# Shaping a minibinder against the TFIIS central domain of Death-inducer obliterator 1

The starting design is an 87-residue minibinder that rests mainly its fourth strand and first helix against a helical face of its target, the TFIIS central domain of mouse Death-inducer obliterator 1.

Target sequence: IRQNIRRSLKEILWKRVNDSDDLIMTENEVGKIALHIEKEMFNLFQVTDNRYKSKYRSIMFNLKDPKNQGLFHRVLREEISLAKLVRMKPEELVSKELSMWTEKPTKSVIESRTKLLNESK

Starting design: SMKSVLIKFNDDISLVIKKDGDKVKLIFSEGGEEEEYEMDVEDVLDNALMFLETSGLFGDDYKKLYKALEELFSEEELEKMFKEVNQ

Backbone model:
Amino acid sequence: IRQNIRRSLKEILWKRVNDSDDLIMTENEVGKIALHIEKEMFNLFQVTDNRYKSKYRSIMFNLKDPKNQGLFHRVLREEISLAKLVRMKPEELVSKELSMWTEKPTKSVIESRTKLLNESK
Amino acid sequence: SMKSVLIKFNDDISLVIKKDGDKVKLIFSEGGEEEEYEMDVEDVLDNALMFLETSGLFGDDYKKLYKALEELFSEEELEKMFKEVNQ
């Protein structure tokens, strides 16, 4: 179960990096963060019991939420300790960014990301 | 007009799905502890599948989930859920 959770965390974090135009990270760097999150969850409970699984579900749900950009950014930029992340209550994982992410990606956002890719060459 | 369904997978694990307009609440119970999540319709299947997988449910438990979703949601809503899971 621990390896599957590490893979799932890496996959969602990597997807969020690729969907973002202000984060430049390698897949390996994202994988190290995903591994660290899982290790902190296991350190908290020492077993993969219902509490460990509940924590994983809570964190994963909020990392998957496209309206919650704040949590995702803080995690990947290491602006919040991962030891603290796994101790946060569900209400603390829900950020103010829910109100800021009320708009879907616009044509302008897509065009800006495309320009950055072209200019990076 | 609010609709809900209770799915009992076994004595320890259950899922309540409450449809309230465009929002859905999932209340997952395992070992006497409850977790509640609010989400859009298109996210329901993906999250429910995560709940079942992490609790070691399999086979007929997934059939119970799909049957409950078919009873609670329209064909259009179900299509959105399956598209989201397949992305």

Binder Y37, M39 and N47 gather around target F61, while binder F28, M50 and F51 lie against target R57. Binder carboxylates pair with target K53, R57, K64 and K67.

All structures and outcomes here are computer predictions, not measurements. Each mutant is made from, and compared with, the working design, meaning the best so far. Replacements are always in the binder.

## Strand 4 and its neighbours

Problem: What do V24→A, E33→F and Y37→H do to the starting design?

Solution: The mutant comes out behind in the prediction. F33 gains contact with target N50 and S54, but H37 loses the tyrosine's backbone hydrogen bond to target S58 and its packing against S58 and F61. That loss may outweigh the gain. Position 24 stays off the interface.

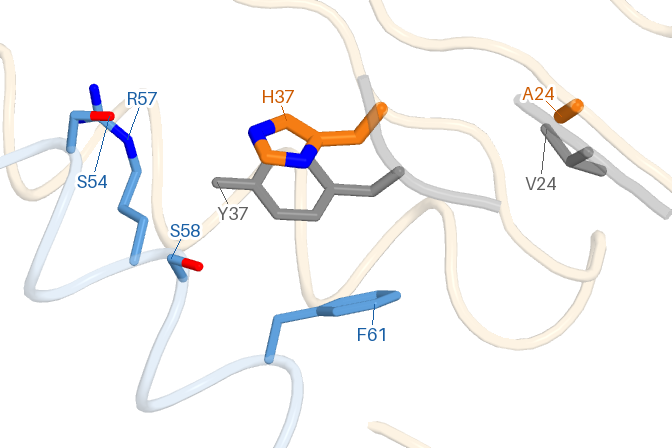
Y37→H and V24→A with target S58 and F61; old side chains are gray, new ones orange and target residues blue. Only one of the repeated predictions is pictured each time, with dashes for its possible hydrogen bonds; a bond that most other predictions lack is treated as absent in the text.

Problem: How do M39→V, D40→E and N47→K fare?

Solution: The modelled interaction gets much weaker, and no reliable pose emerges. M39 and N47 normally touch target F61, and D40 pairs with target K67. A shorter side chain and a new charge beside the ring may disrupt its packing.

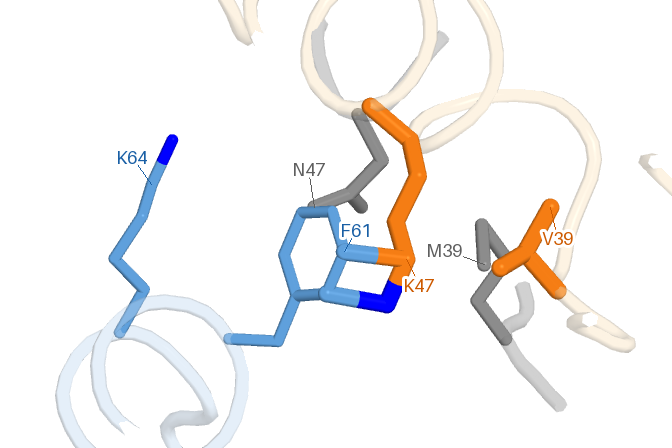
N47→K and M39→V with target F61 and K64.

Problem: What about M39→F, G59→D and F82→Y?

Solution: This mutant falls far behind in the prediction and cannot be placed with confidence. Of the replaced residues, only M39 steadily touches the target, so a rigid ring crowding target F61 is one possible cause.

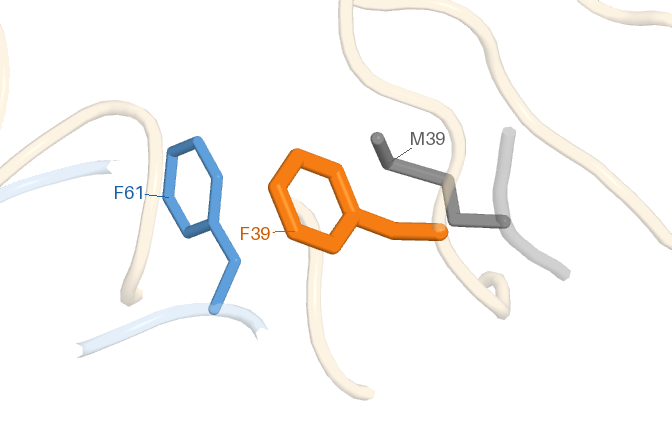
M39→F with target F61.

Problem: What follows from K25→M, E33→F and E38→P?

Solution: The mutant comes out slightly ahead in the prediction and becomes the working design. The binder shifts. Where E38 only grazes target F61, P38 nestles against target L98, W101 and T102, with M25 brushing the last two. F33 meets target N50 and R51. Uncharged side chains plausibly suit the greasy patch around W101.

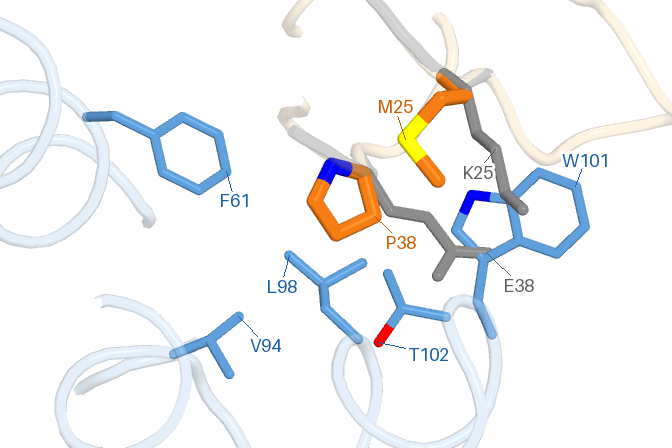
E38→P and K25→M with target L98, W101 and T102, the old binder overlaid on the new pose.

Problem: How do V5→I, E36→Q and E70→R compare?

Solution: The prediction is about level, so the working design stays. In a shifted pose, Q36 trades a hydrogen bond to target T114 for contact with K107, I5 reaches target L117, and R70 has no steady partner. Gains and losses may cancel.

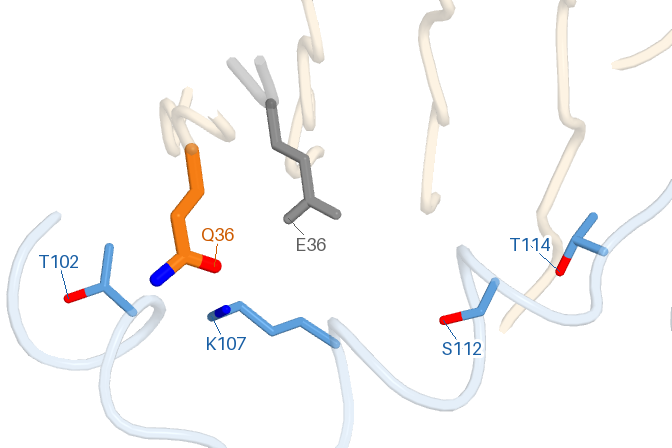
E36→Q with target K107 and T114.

## The face around target R57 and F61

Problem: What happens with E36→R, M50→F and F51→I?

Solution: The modelled interaction gets weaker. F50 keeps methionine's contacts with target Y56, R57 and M60 and adds F61, while I51 moves from target R57 to F61. R36 hydrogen bonds to target S108 instead of T114. The accompanying shift breaks the salt bridge from binder E30 to target K53, which may contribute.

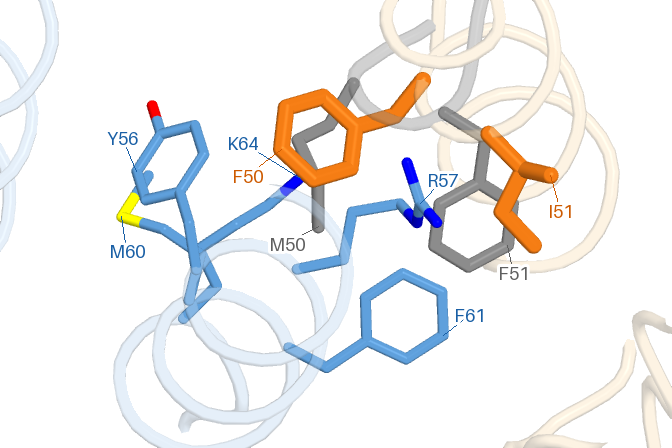
M50→F and F51→I with target Y56, R57, M60 and F61.

Problem: Where do E34→I, Y37→H and D40→R leave the design?

Solution: They put it behind in the prediction. R40 pairs with target D65 and E97 but sits near the like charge of K67, the aspartate's former partner. H37 gives up packing against target R57, S58 and F61, a likely cost. I34 makes no lasting contact.

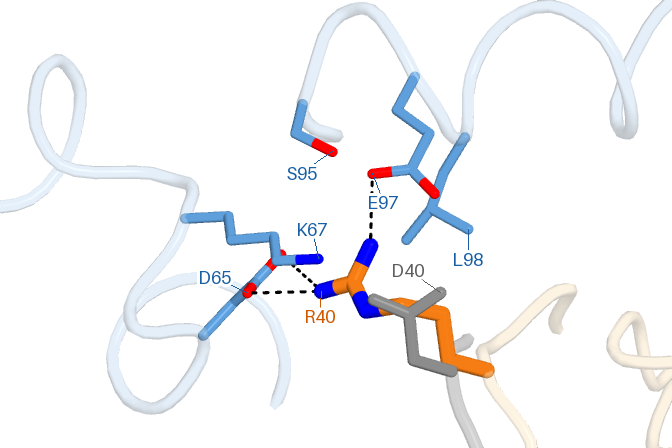
D40→R with target D65, K67 and E97.

Problem: What is the effect of S4→T, G31→E and Y37→M?

Solution: The modelled interaction weakens. M37 touches target F61 but no longer R57 or S58, suggesting that a flexible chain covers this surface less well than a flat ring. T4 is off the interface, and position 31 still only skims target N50.

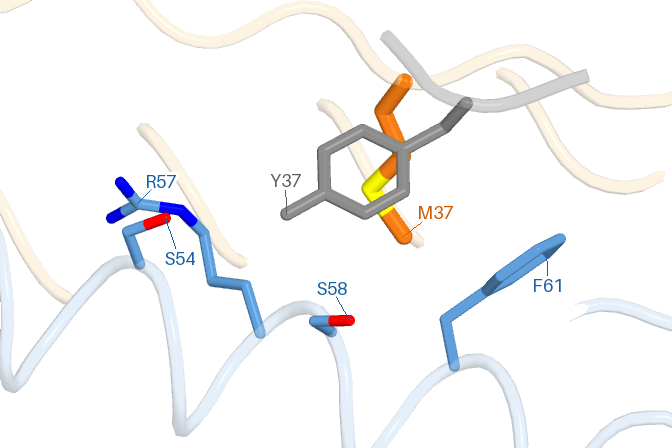
Y37→M with target R57, S58 and F61.

Problem: How does the design respond to F33→W, E35→L and E36→N?

Solution: It drops far behind in the prediction. W33 keeps the phenylalanine's partners, but nonpolar L35 cannot retain the hydrogen bond to target S54 or the salt bridge to R57. N36 also loses the hydrogen bond to target T114. These polar losses may explain the drop.

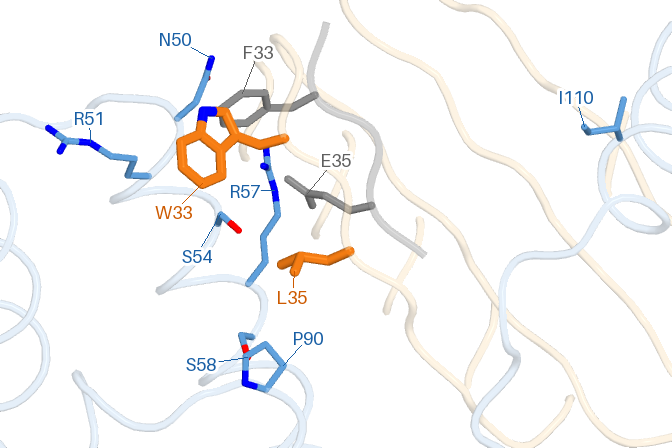
E35→L and F33→W with target N50, R51, S54 and R57.

Problem: What comes of K18→V, Y37→H and N47→D?

Solution: The mutant trails in the prediction. D47 adds a salt bridge to target K64, though it places a charge against nonpolar F61. H37 holds target S58 and F61 but misses R57, and V18 exchanges a hydrogen bond to the target T114 backbone for contact with I110. The new bridge apparently cannot compensate.

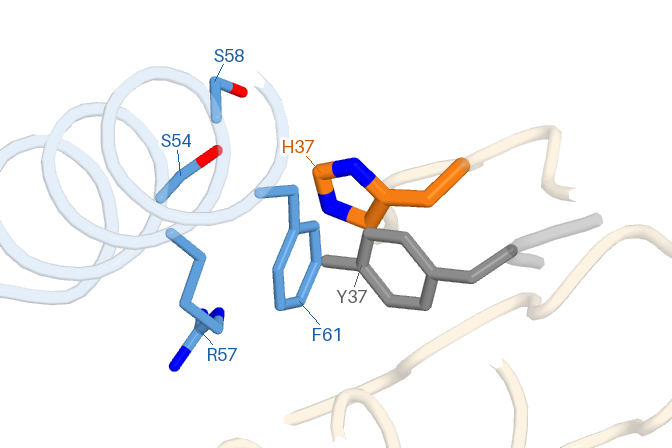
Y37→H with target R57, S58 and F61.

Problem: How do K18→E, E35→D and D40→E perform?

Solution: The modelled interaction is essentially unchanged, and the replacements are not kept. E18 pairs with target R113, and E40 retains the bridge to target K67 while reaching W101. The shorter D35 still hydrogen bonds to target S54 but loses R57, perhaps offsetting those gains.

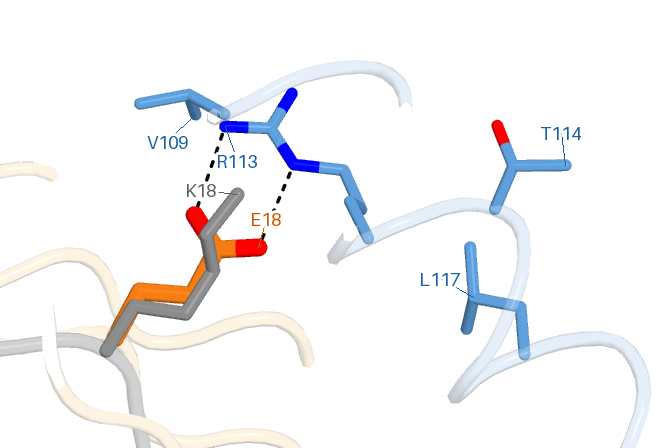
K18→E with target R113 and T114.

Problem: What do M2→N, T54→F and Q87→N bring?

Solution: The modelled interaction becomes far weaker, with no dependable pose. M2 and Q87 hardly meet the target, whereas T54 lies against target Y56 and hydrogen bonds to R57. Replacing its small, hydroxyl-bearing side chain with a bulky ring is the likeliest problem.

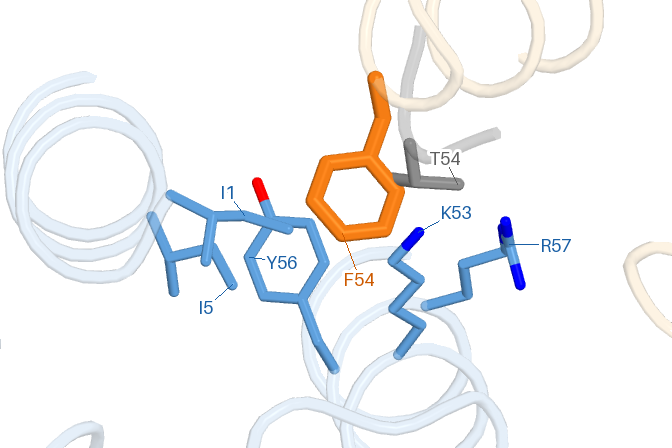
T54→F with target K53, Y56 and R57.

Problem: What results from M25→V, P38→T and M39→V?

Solution: The mutant lands behind in the prediction. V39 still touches target F61, but T38 lets go of target L98, W101 and T102, and V25 loses its light contact there. This supports the idea that the W101 patch is worth covering.

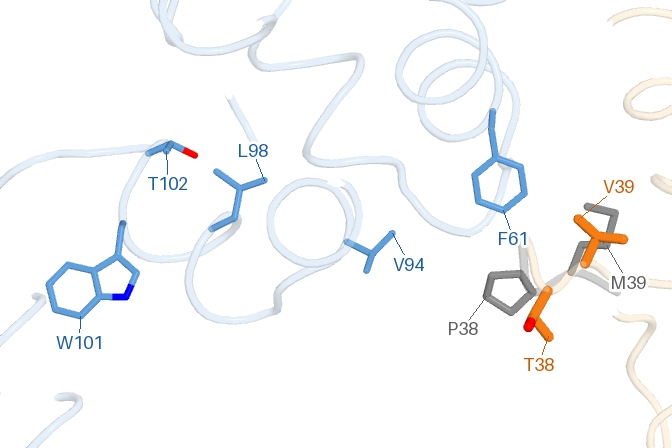
P38→T and M39→V with target F61, L98, W101 and T102.

Problem: How do I27→Y, E36→N and Y37→W turn out?

Solution: The prediction puts them far behind. W37 keeps the tyrosine's partners and adds target P90, N36 loses target T114, and Y27 finds no partner. The binder shifts, taking its F28 off target R57. The larger ring may force this, but the contacts do not clearly explain so large a drop.

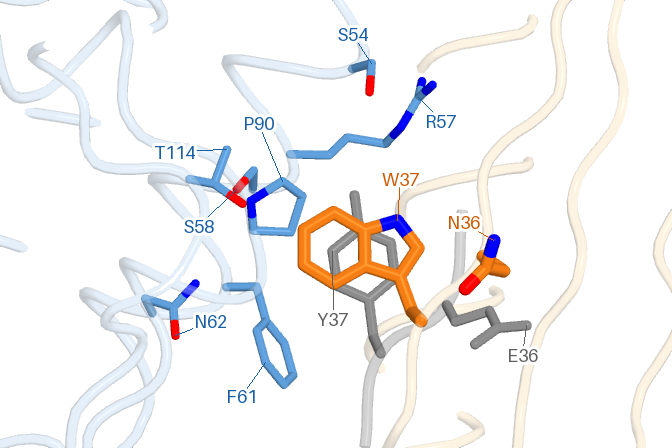
Y37→W and E36→N with target R57, F61, P90 and T114.

## Helix 1 and the charges around target K64

Problem: What happens with F33→E, D46→E and N47→R?

Solution: The modelled interaction gets much weaker, and the binder's placement is uncertain. In the working design, D46 pairs with target K64 and N47 touches target F61, so an arginine at 47 could repel K64 or crowd the ring. Removing F33 from target N50 and R51 may also hurt.

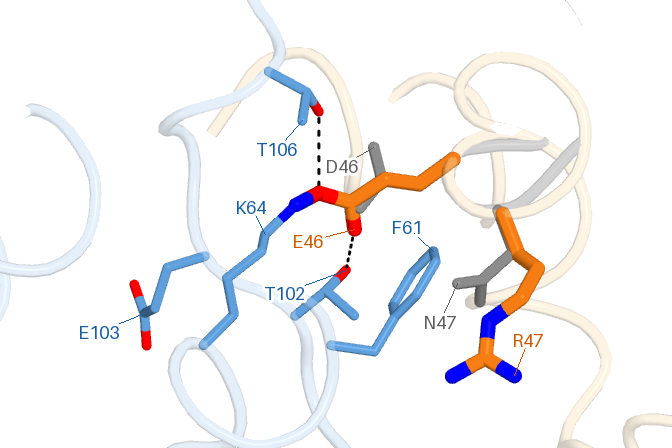
D46→E and N47→R with target F61 and K64, the old binder overlaid on the new pose.

Problem: What about D40→R, M50→I and F51→I?

Solution: The modelled interaction gets much stronger, and this mutant becomes the working design. As the binder shifts, I50 leaves target Y56 and R57 to lie against M60, F61 and K64, and I51 joins it on F61. R40 bridges to target D65 and E97.

Two compact, branched hydrophobic side chains may fit the ring particularly well. However, D40→R and F51→I each appear in an earlier losing mutant, the latter beside F50. Only M50→I is new, but it is never tested alone, so the credit belongs to the combination.

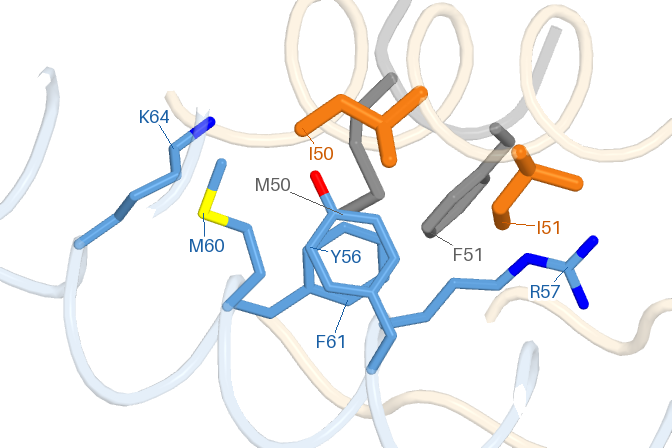
M50→I and F51→I with target M60, F61 and K64.

## The sheet, from target W101 to R57

Problem: How do K18→V, E36→Q and E75→K fare?

Solution: The mutant ties, roughly, in the prediction and is set aside. Q36 gains a hydrogen bond to target R113, V18 grazes target W101, and K75 stays clear. Elsewhere, the hydrogen bond from binder D20 to target W101 disappears, possibly balancing the gain.

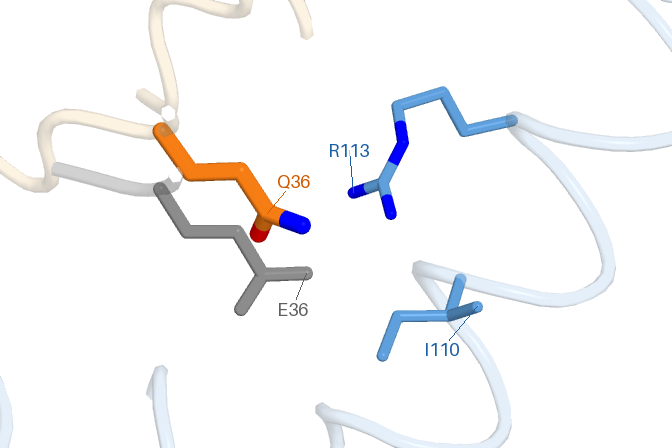
E36→Q with target I110 and R113.

Problem: What do D20→K, V24→A and E34→I do?

Solution: The modelled interaction stays about the same, and the working design stands. K20 loses the hydrogen bond to target W101 but still lies against it, suggesting that this bond is dispensable. Position 24 still barely reaches that ring, and I34 meets target L116.

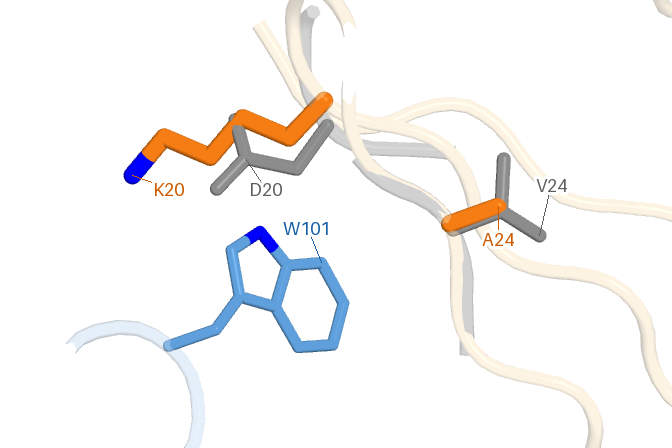
D20→K and V24→A with target W101, the old binder overlaid on the new pose.

Problem: What follows from K3→R, E34→I and Y37→H?

Solution: The mutant edges slightly ahead in the prediction and becomes the working design. Neither R3 nor I34 has a steady target partner. H37 lacks the tyrosine's hydrogen bond to target S54 but keeps R57, S58 and F61, and binder E35 gains a salt bridge to target R57. Earlier H37 mutants miss some or all of that packing, so histidine's value seems to depend on the surrounding pose.

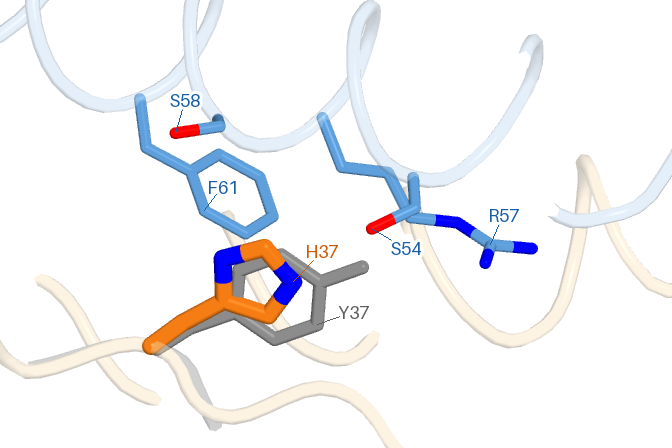
Y37→H with target S54, R57, S58 and F61.

## The whole interface

This last mutant is the best overall, far ahead of the start in the prediction. It carries K3→R, K25→M, E33→F, E34→I, Y37→H, E38→P, D40→R, M50→I and F51→I.

Final design: SMRSVLIKFNDDISLVIKKDGDKVMLIFSEGGFIEEHPMRVEDVLDNALIILETSGLFGDDYKKLYKALEELFSEEELEKMFKEVNQ

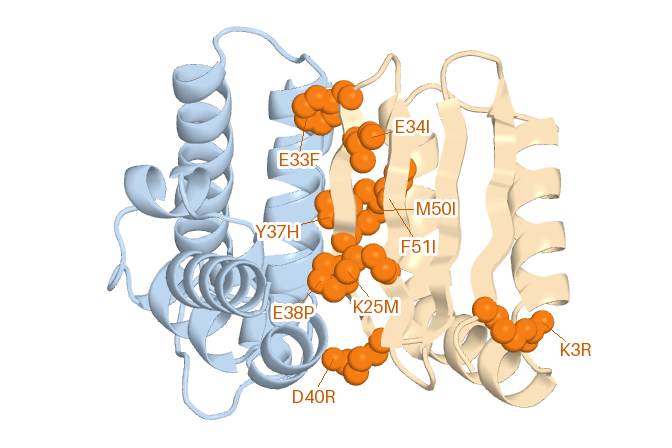
The final complex, with the target pale blue, the binder pale orange and side chains that differ from the start as orange spheres.

Because the replacements come in groups, preferences at single positions are inferences. Around target M60 and F61, the predictions favor compact hydrophobic packing from binder I50 and I51, supported by M39, N47 and a modest ring, histidine or tyrosine, at 37. They favor polar partners for target R57, namely binder E35 and T54, and an acid at binder 46 for target K64. At the edges, they favor binder P38 and M25 against target W101, binder F33 against target N50 and R51, and, alongside the two isoleucines, binder R40 facing target D65.

The predictions disfavor mutants with a bulky ring at binder 39 or 54, tryptophan or methionine at 37, a charge at 47, or leucine in place of the acid at 35.